# Side-chain changes in a minibinder against ThsB

## The starting design and its site

The starting design is an 88-residue minibinder that rests on strands, loops and a helix of its target, the Thoeris protein ThsB, a TIR-like domain-containing protein. All structures here are computed, and every effect on binding is a prediction drawn from them rather than a measurement.

Target sequence: MAHKCFISFKTQDHDYKKHIHDKLDVDMIDKSLHEPINSDDEDYIMRKIRENYLSDSTVTIFLIGTQSAENSFSQNQTFIKRELQASLYHGANNTKNGILGIVLPDMSNSVYLGTNNCLTCGGSHTIVKIDDLTVVKEFSYNYYIPKDKCSWSEDDRYCVLTTWEDFCTNPNYYIDQAFDKRGHAISGSTKVKP

Starting binder sequence: MSEKKKELVEAIKKVIKILEENDDFPPYFNKKQAIKVLRRIIREARSYTISELRKILEQMKIQFPPEGFSKMVDELLEILKGANDNDN

The predicted pose of the binder on its target:
Amino acid sequence: MAHKCFISFKTQDHDYKKHIHDKLDVDMIDKSLHEPINSDDEDYIMRKIRENYLSDSTVTIFLIGTQSAENSFSQNQTFIKRELQASLYHGANNTKNGILGIVLPDMSNSVYLGTNNCLTCGGSHTIVKIDDLTVVKEFSYNYYIPKDKCSWSEDDRYCVLTTWEDFCTNPNYYIDQAFDKRGHAISGSTKVKP
Amino acid sequence: MSEKKKELVEAIKKVIKILEENDDFPPYFNKKQAIKVLRRIIREARSYTISELRKILEQMKIQFPPEGFSKMVDELLEILKGANDNDN
């Protein structure tokens, strides 16, 4: 089943968004939040972002580039954070989107750090660096949901993560995985505004 | 035990106190496990060489990702800076 996608991305990564639209034939909305919504009512803000930008999409694709981190010195992250907040928001007449993170090629070595022995359990873990140095909190807090673990499985994550190369090989596989998280028990444990 | 190891142990005790007194960490930071490793270093400091201590501390930065904790580990590593592994 094809799912309509919203793309959350930093301006420098526009060519990747264009490739998803033009070459991968993903059904996507071609809008981005570009101005503040003037209100103190958070529910109103989330509804307006849904109505005007997310629209009828069911999956939000978040492009993880070199300017996408929470701790990005020269970047205003307000708009991508609001897009992800609205994607995670669940109201009476509003279902939330699945979240698919795509690690762009220039970020691959920053996110995927190989395997290491765990100092506490003695096992070997693949190190995937999803934190304030790589993504905004709206992604990382929903990628690692249970506390007090040294290893997280897919059942512990709302956000789905993949590489650009793997996404391009089979886009609908990863879009479907993110869509399916909407019905998973972990969906009840997400944080909209961490 | 060498003077550098004694200094490291005292600094680690301070880090543990800061962690125990602060609940404002991201959900992906396993504070309990970080404290467990730090306490093991205190218990076993005499058994580790300087080189082994450096390796454990560098691995803690990988396993325990928050930048605030990583900065605290960098301060611990600074204590060992310039020390050679003469304890082989």

The binder's second and third helices gather around target L119 and T120. Binder V37, I56, Q59 and M60 pack against L119, while R40 and Q63 hydrogen-bond to its backbone. Nearby, a binder loop lays P26, P27 and Y28 against target Y141, with Y28 also reaching D131, S140 and Y144. Each round alters the running best, which is initially this design.

## The helices and their adjoining loops

Round 1 changes Q to D at position 59 and F to L at position 64. In the third helix, Q59 hydrogen-bonds to the backbone of target N117 and packs on L119; the loop residue F64 only grazes T120. The pair is predicted to bind far worse, and no reliable pose emerges. A short, charged aspartate may sit poorly beside leucine, or F64 may support the binder's fold, but the effects cannot be separated.

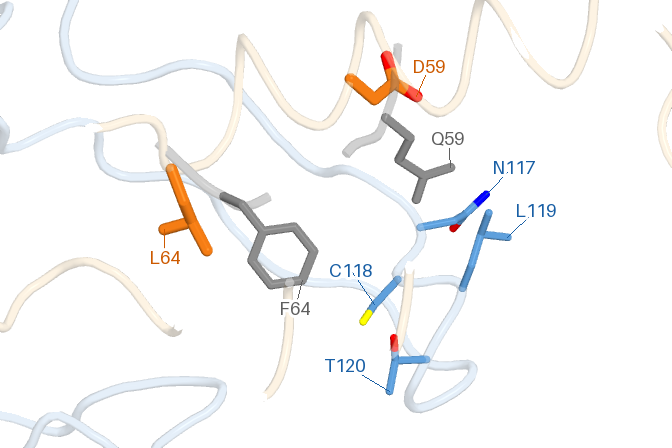
Q to D at position 59 and F to L at position 64 near target N117, C118, L119 and T120, with old side chains gray, new ones orange and target residues blue. Throughout, dashed lines are the polar contacts of just the one model drawn; a bond that most other predictions lack is treated as absent in the text.

Round 2 changes Q to V at position 33, in the second helix, where glutamine packs on target T120 and hydrogen-bonds to it. Predicted binding is worse. Valine keeps the packing without the bond. It may be too short for this site, and its branched shape is generally less comfortable in a helix.

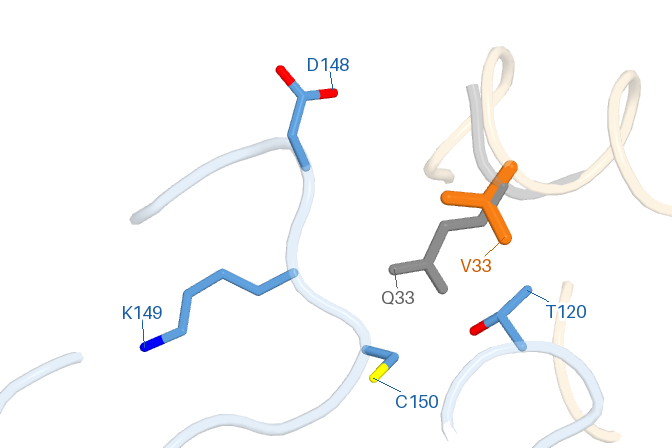
Q to V at position 33, with target T120, D148, K149 and C150.

Round 3 combines P to F at position 65 with E to H at position 67. The loop proline only brushes target K129 and D131, and E67, in the fourth helix, hydrogen-bonds to N71. This design is predicted to bind better and becomes the running best. F65 packs on K129, D131 and Y144, and its backbone hydrogen-bonds to K129, while H67 lightly touches L133. The ring plausibly covers surface that proline left open, though this round cannot divide the credit.

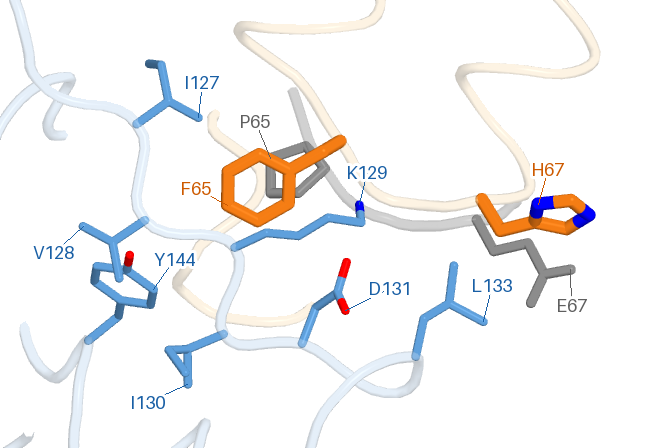
P to F at position 65 and E to H at position 67, with target I127 through D131, L133 and Y144.

## The loops on either side of the aromatic patch

Round 4 changes P to K at position 26, a loop residue that packs on target Y141. The variant is predicted to bind far worse and has no dependable pose. Proline restrains the backbone and stacks well against aromatic rings, and a flexible lysine probably replaces neither function.

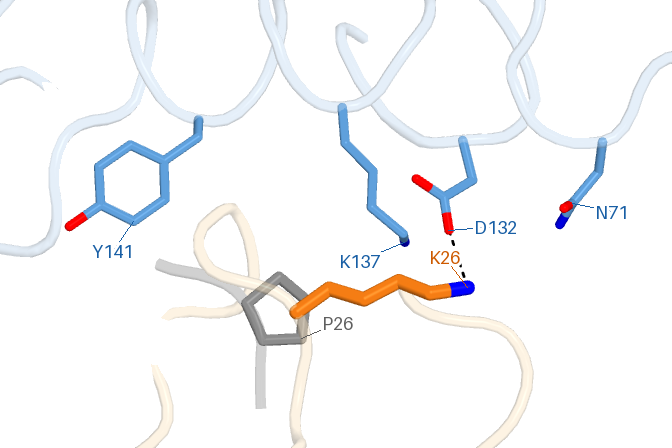
P to K at position 26, with target N71, D132, K137 and Y141.

Round 5 tries P to S at position 26, again replacing the ring that lies on target Y141. Here too, predicted binding is far worse. Serine hardly reaches the tyrosine, which suggests that a small size cannot substitute for proline's shape and rigidity.

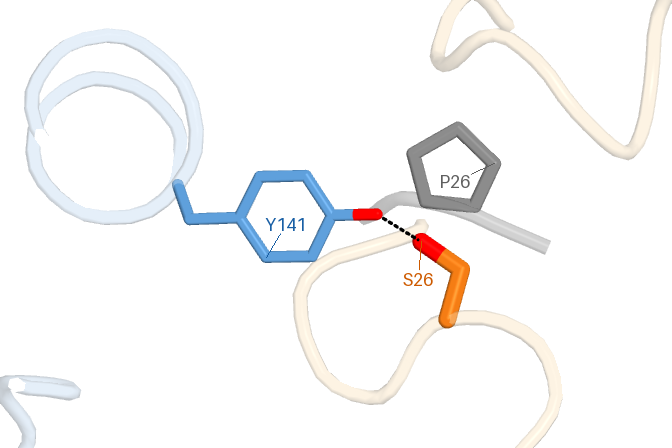
P to S at position 26, with target Y141.

Round 6 changes P to Y at position 66, a loop position with no lasting target contact. The design is predicted to bind better, and the change is carried forward. Tyrosine makes no steady contact either. Elsewhere, binder Y28 gains packing and a hydrogen bond with target D132, and Q33 gains packing on C150, while F65 loses its backbone bond to K129. The benefit seems indirect, perhaps because the loop settles differently without proline.

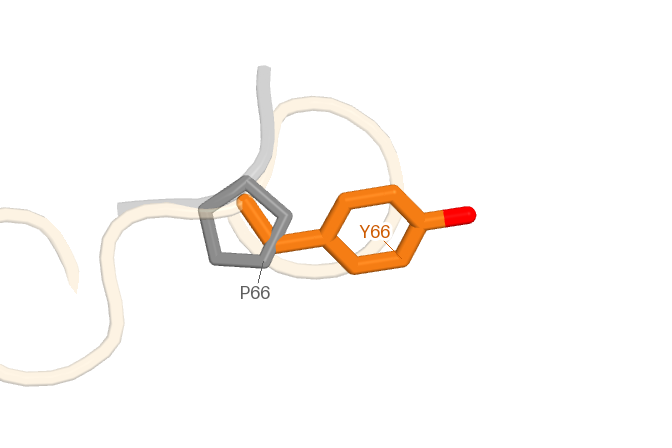
P to Y at position 66, with no target residue close enough to be drawn.

Round 7 pairs N to L at position 30 with R to M at position 40. The loop residue N30 hydrogen-bonds to the backbone of target K149 and packs on W152; R40, in the second helix, bonds to the L119 backbone. Predicted binding is about the same, so the running best stays. L30 packs on K149, C150 and W152, while M40 has no steady contact. Binder P27, Y28 and Q33 also lose contacts with target P146, D132 and D148, respectively. New nonpolar packing may offset these losses.

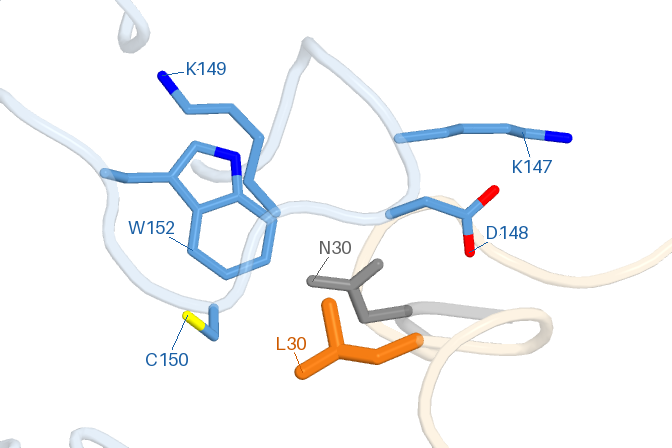
N to L at position 30, with target K147 through C150 and W152.

Round 8 changes Y to V at position 28 and N to E at position 30. Y28 packs on target D131, D132, S140 and Y144 and hydrogen-bonds to D132, while N30 contacts K149 and W152. Together the changes are predicted to bind far worse, leaving no credible pose. Valine lacks tyrosine's broad ring and hydroxyl, and glutamate brings negative charge near target D148; either could be responsible.

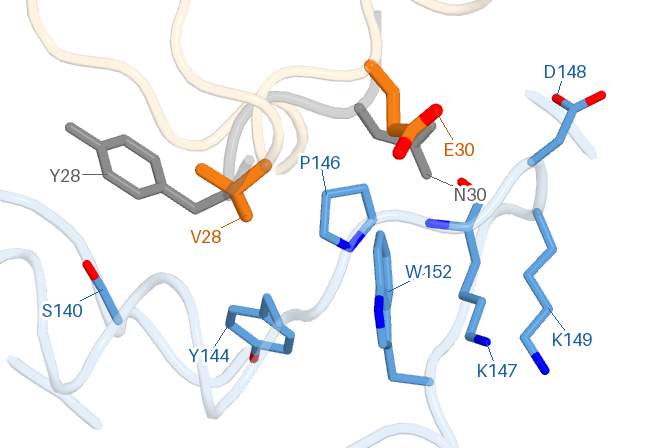
Y to V at position 28 and N to E at position 30, with target S140, Y144, P146 through K149 and W152.

## The target strands and neighboring surface

Round 9 changes Q to R at position 59, which in the running best packs on target L119. Predicted binding is essentially unchanged, and the change is not kept. Arginine preserves that packing and hydrogen-bonds to the N117 backbone, and binder Q63 gains packing on L119. A long side chain with a hydrogen-bond donor at its tip appears to suit this position.

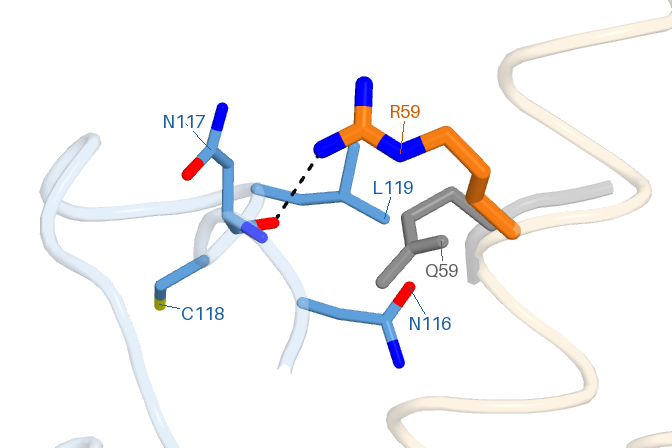
Q to R at position 59, with target N116, N117, C118 and L119.

Round 10 changes F to Y at position 65, where phenylalanine now packs on target I127, V128, K129, D131 and Y144. The variant is predicted to bind about as well, and phenylalanine stays. Tyrosine packs on I127, K129 and D131 and hydrogen-bonds to the V128 backbone, but leaves Y144. The added bond may merely compensate for lost packing.

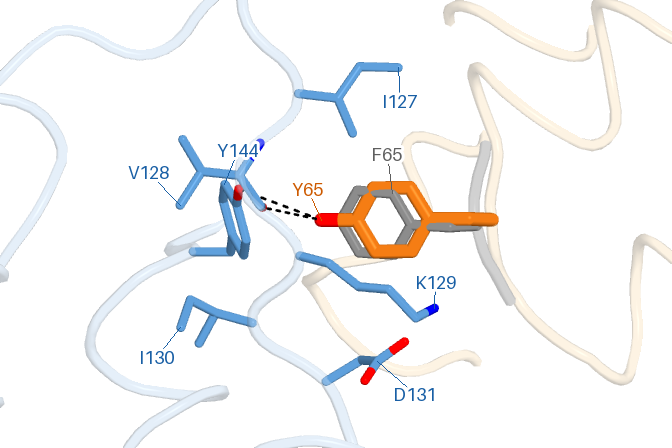
F to Y at position 65, with target I127 through D131 and Y144.

Round 11 tests F to I at position 65, replacing the ring that spans from target I127 to Y144. The prediction is for worse binding. Isoleucine packs only on I127 and K129, although binder I62 gains contact with N116. Hydrophobicity alone seems insufficient without the reach of a flat ring.

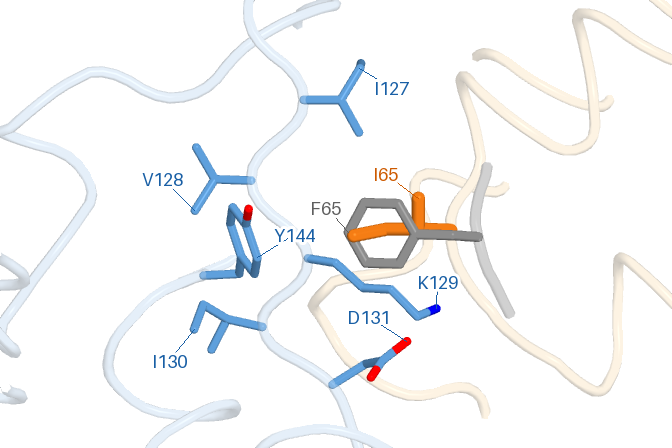
F to I at position 65, with target I127 through D131 and Y144.

Round 12 combines R to K at position 40 with F to V at position 65. R40 bonds to the backbone of target L119, and F65 covers the patch around K129. The combination is predicted to bind worse. K40 only skims L119, and V65 scarcely meets K129 and D131. Given the isoleucine result, losing the ring is a likely cause, though lysine may contribute.

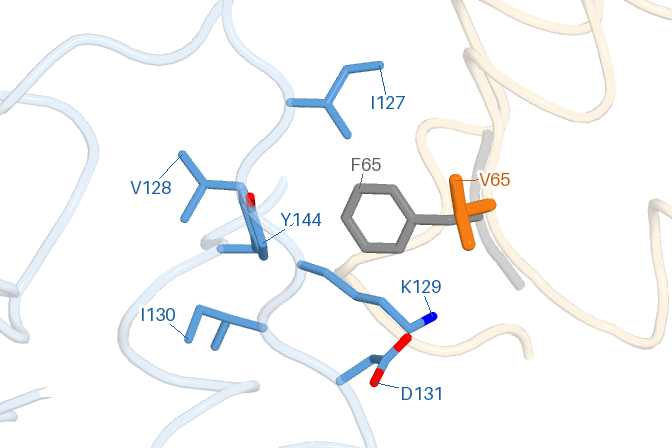
F to V at position 65, with target I127 through D131 and Y144.

## The rim and center of the interface

Round 13 changes N to S at position 22, a loop residue with no steady target contact. Predicted binding hardly moves, and the running best is retained. Serine also stays clear of the target, as might be expected of a modest polar exchange outside the interface.

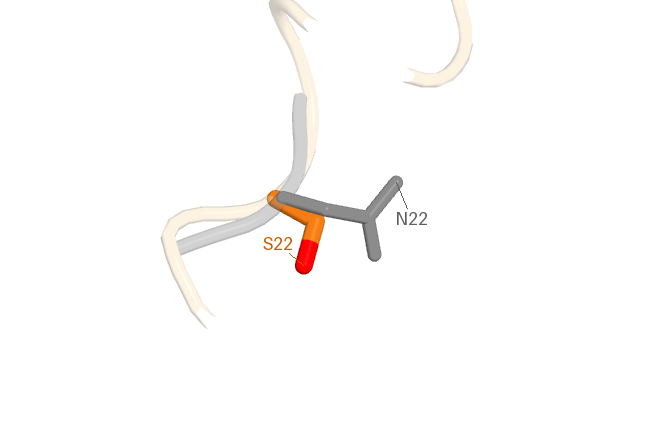
N to S at position 22, with no target residue close enough to be drawn.

Round 14 changes P to M at position 26, the proline resting on target Y141. Methionine is predicted to bind worse, although the penalty is smaller than for lysine or serine. It still packs on Y141, so it may replace proline's nonpolar surface without supplying the backbone restraint.

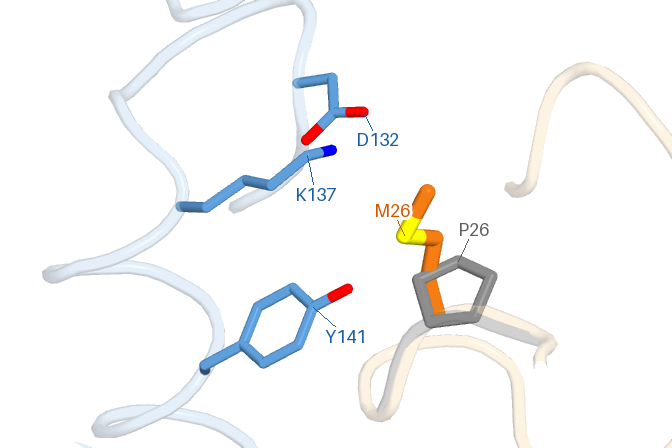
P to M at position 26, with target D132, K137 and Y141.

Round 15 changes Q to H at position 33. Glutamine now hydrogen-bonds to target T120 and D148 and packs on T120, K149 and C150. With histidine the design is predicted to bind better, making it the running best. H33 keeps the packing without those bonds, and binder Q63 gains a hydrogen bond to T120. Binder Y28 loses packing on D132, N30 leaves W152, and K36 loses a salt bridge with D148. The contacts do not clearly explain the gain, but the ring may fill this site better than glutamine or valine.

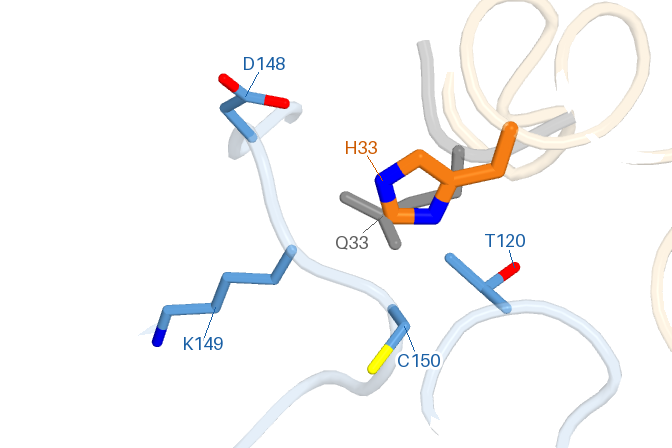
Q to H at position 33, with target T120, D148, K149 and C150.

Round 16 introduces R to W at position 40 and Q to F at position 63. Both original residues hydrogen-bond to the backbone of target L119, and Q63, in the third helix, also bonds to T120 and packs on C118. Predicted binding is far worse. W40 packs on L119, while F63 shifts toward N116, H125 and I127. Among other rearrangements, binder Q59 leaves L119 and Y28 loses a bond to the D132 backbone. Bulky rings may crowd this site and leave its polar groups unpaired. Since round 7 tolerated losing R40, suspicion falls more on position 63, but neither change is isolated.

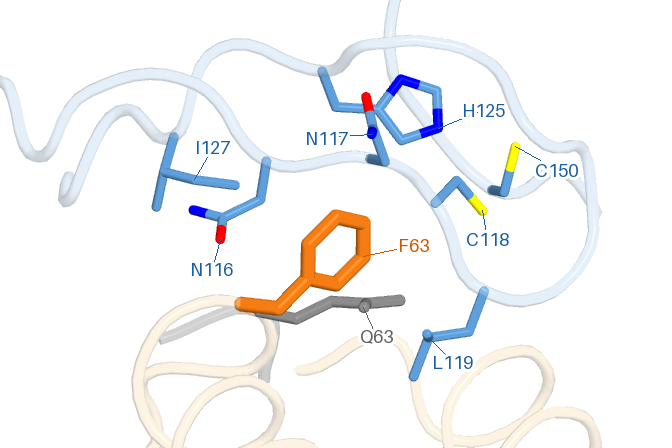
Q to F at position 63, with target N116 through L119, H125, I127 and C150.

Round 17 changes P to Y at position 26, where proline still packs on target Y141. This variant is predicted to bind far worse. Tyrosine packs on D132 instead, and binder Y28 loses its bond to that residue's backbone. New contacts from binder I62 to N116 and from the F65 backbone to K129 do not compensate. The larger ring probably disturbs the loop's fit.

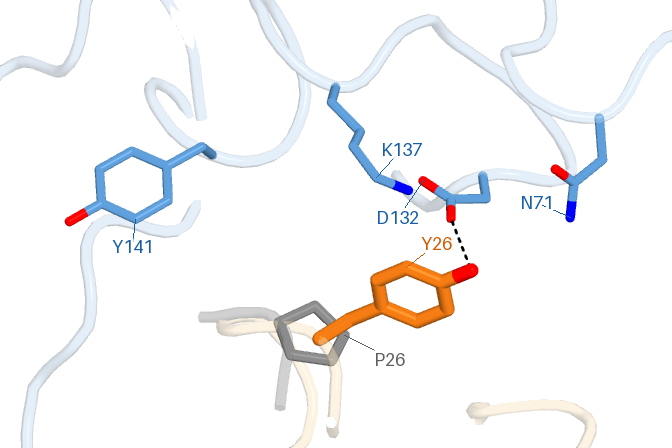
P to Y at position 26, with target N71, D132, K137 and Y141.

Round 18 repeats F to Y at position 65, now with H33 present; phenylalanine still packs on target I127, V128, K129, D131 and Y144. This time the change is predicted to bind worse. Tyrosine makes the same contacts as in round 10, and binder K36 regains its salt bridge with D148. However, Y28 loses its bond to the D132 backbone and I62 leaves I127. The cost of the hydroxyl seems to depend on the surrounding design.

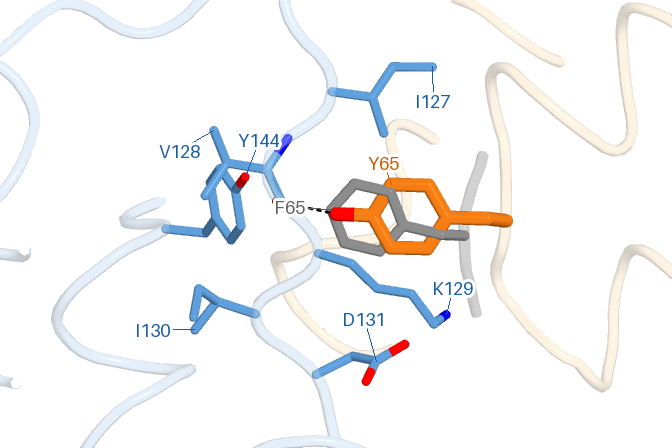
F to Y at position 65, with target I127 through D131 and Y144.

## What the target favors

The best design overall comes from round 15. It carries Q to H at position 33, P to F at position 65, P to Y at position 66 and E to H at position 67. It is predicted to bind far better than the start, and its interface is modeled with confidence.

Final binder sequence: MSEKKKELVEAIKKVIKILEENDDFPPYFNKKHAIKVLRRIIREARSYTISELRKILEQMKIQFFYHGFSKMVDELLEILKGANDNDN

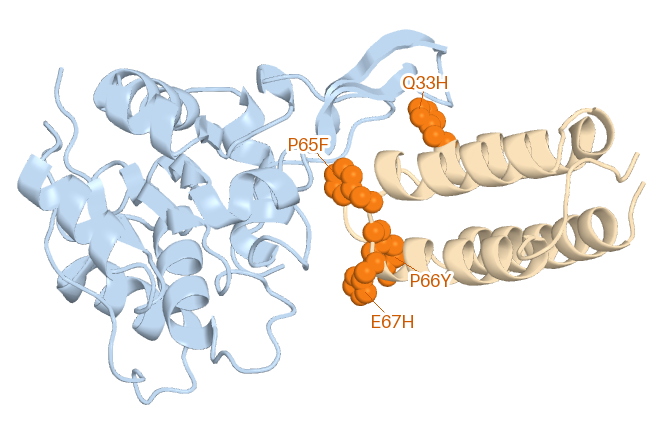
The final complex, with the target pale blue, the binder pale orange and the side chains that differ from the start as orange spheres.

The predictions favor proline at binder position 26 against target Y141, phenylalanine at 65 across I127, V128, K129, D131 and Y144, and histidine at 33 against T120, K149 and C150. Tyrosine is preferred to proline at 66, apparently indirectly. H67 packs on target L133, but its own contribution is untested.

Around target L119, the favored design keeps nonpolar packing from binder V37 and M60, a long polar side chain at 59 (glutamine or arginine), and Q63 bonded to the L119 backbone and T120. It also keeps Y28 between target D132 and Y144. The evidence for Q63 and Y28 is less direct, since each was replaced only alongside another residue.

The predictions argue against replacing P26, against valine at 33, and against smaller branched side chains at 65, where even tyrosine is at best neutral. They also disfavor pairing bulky aromatics at 40 and 63, aspartate at 59 with leucine at 64, or valine at 28 with glutamate at 30.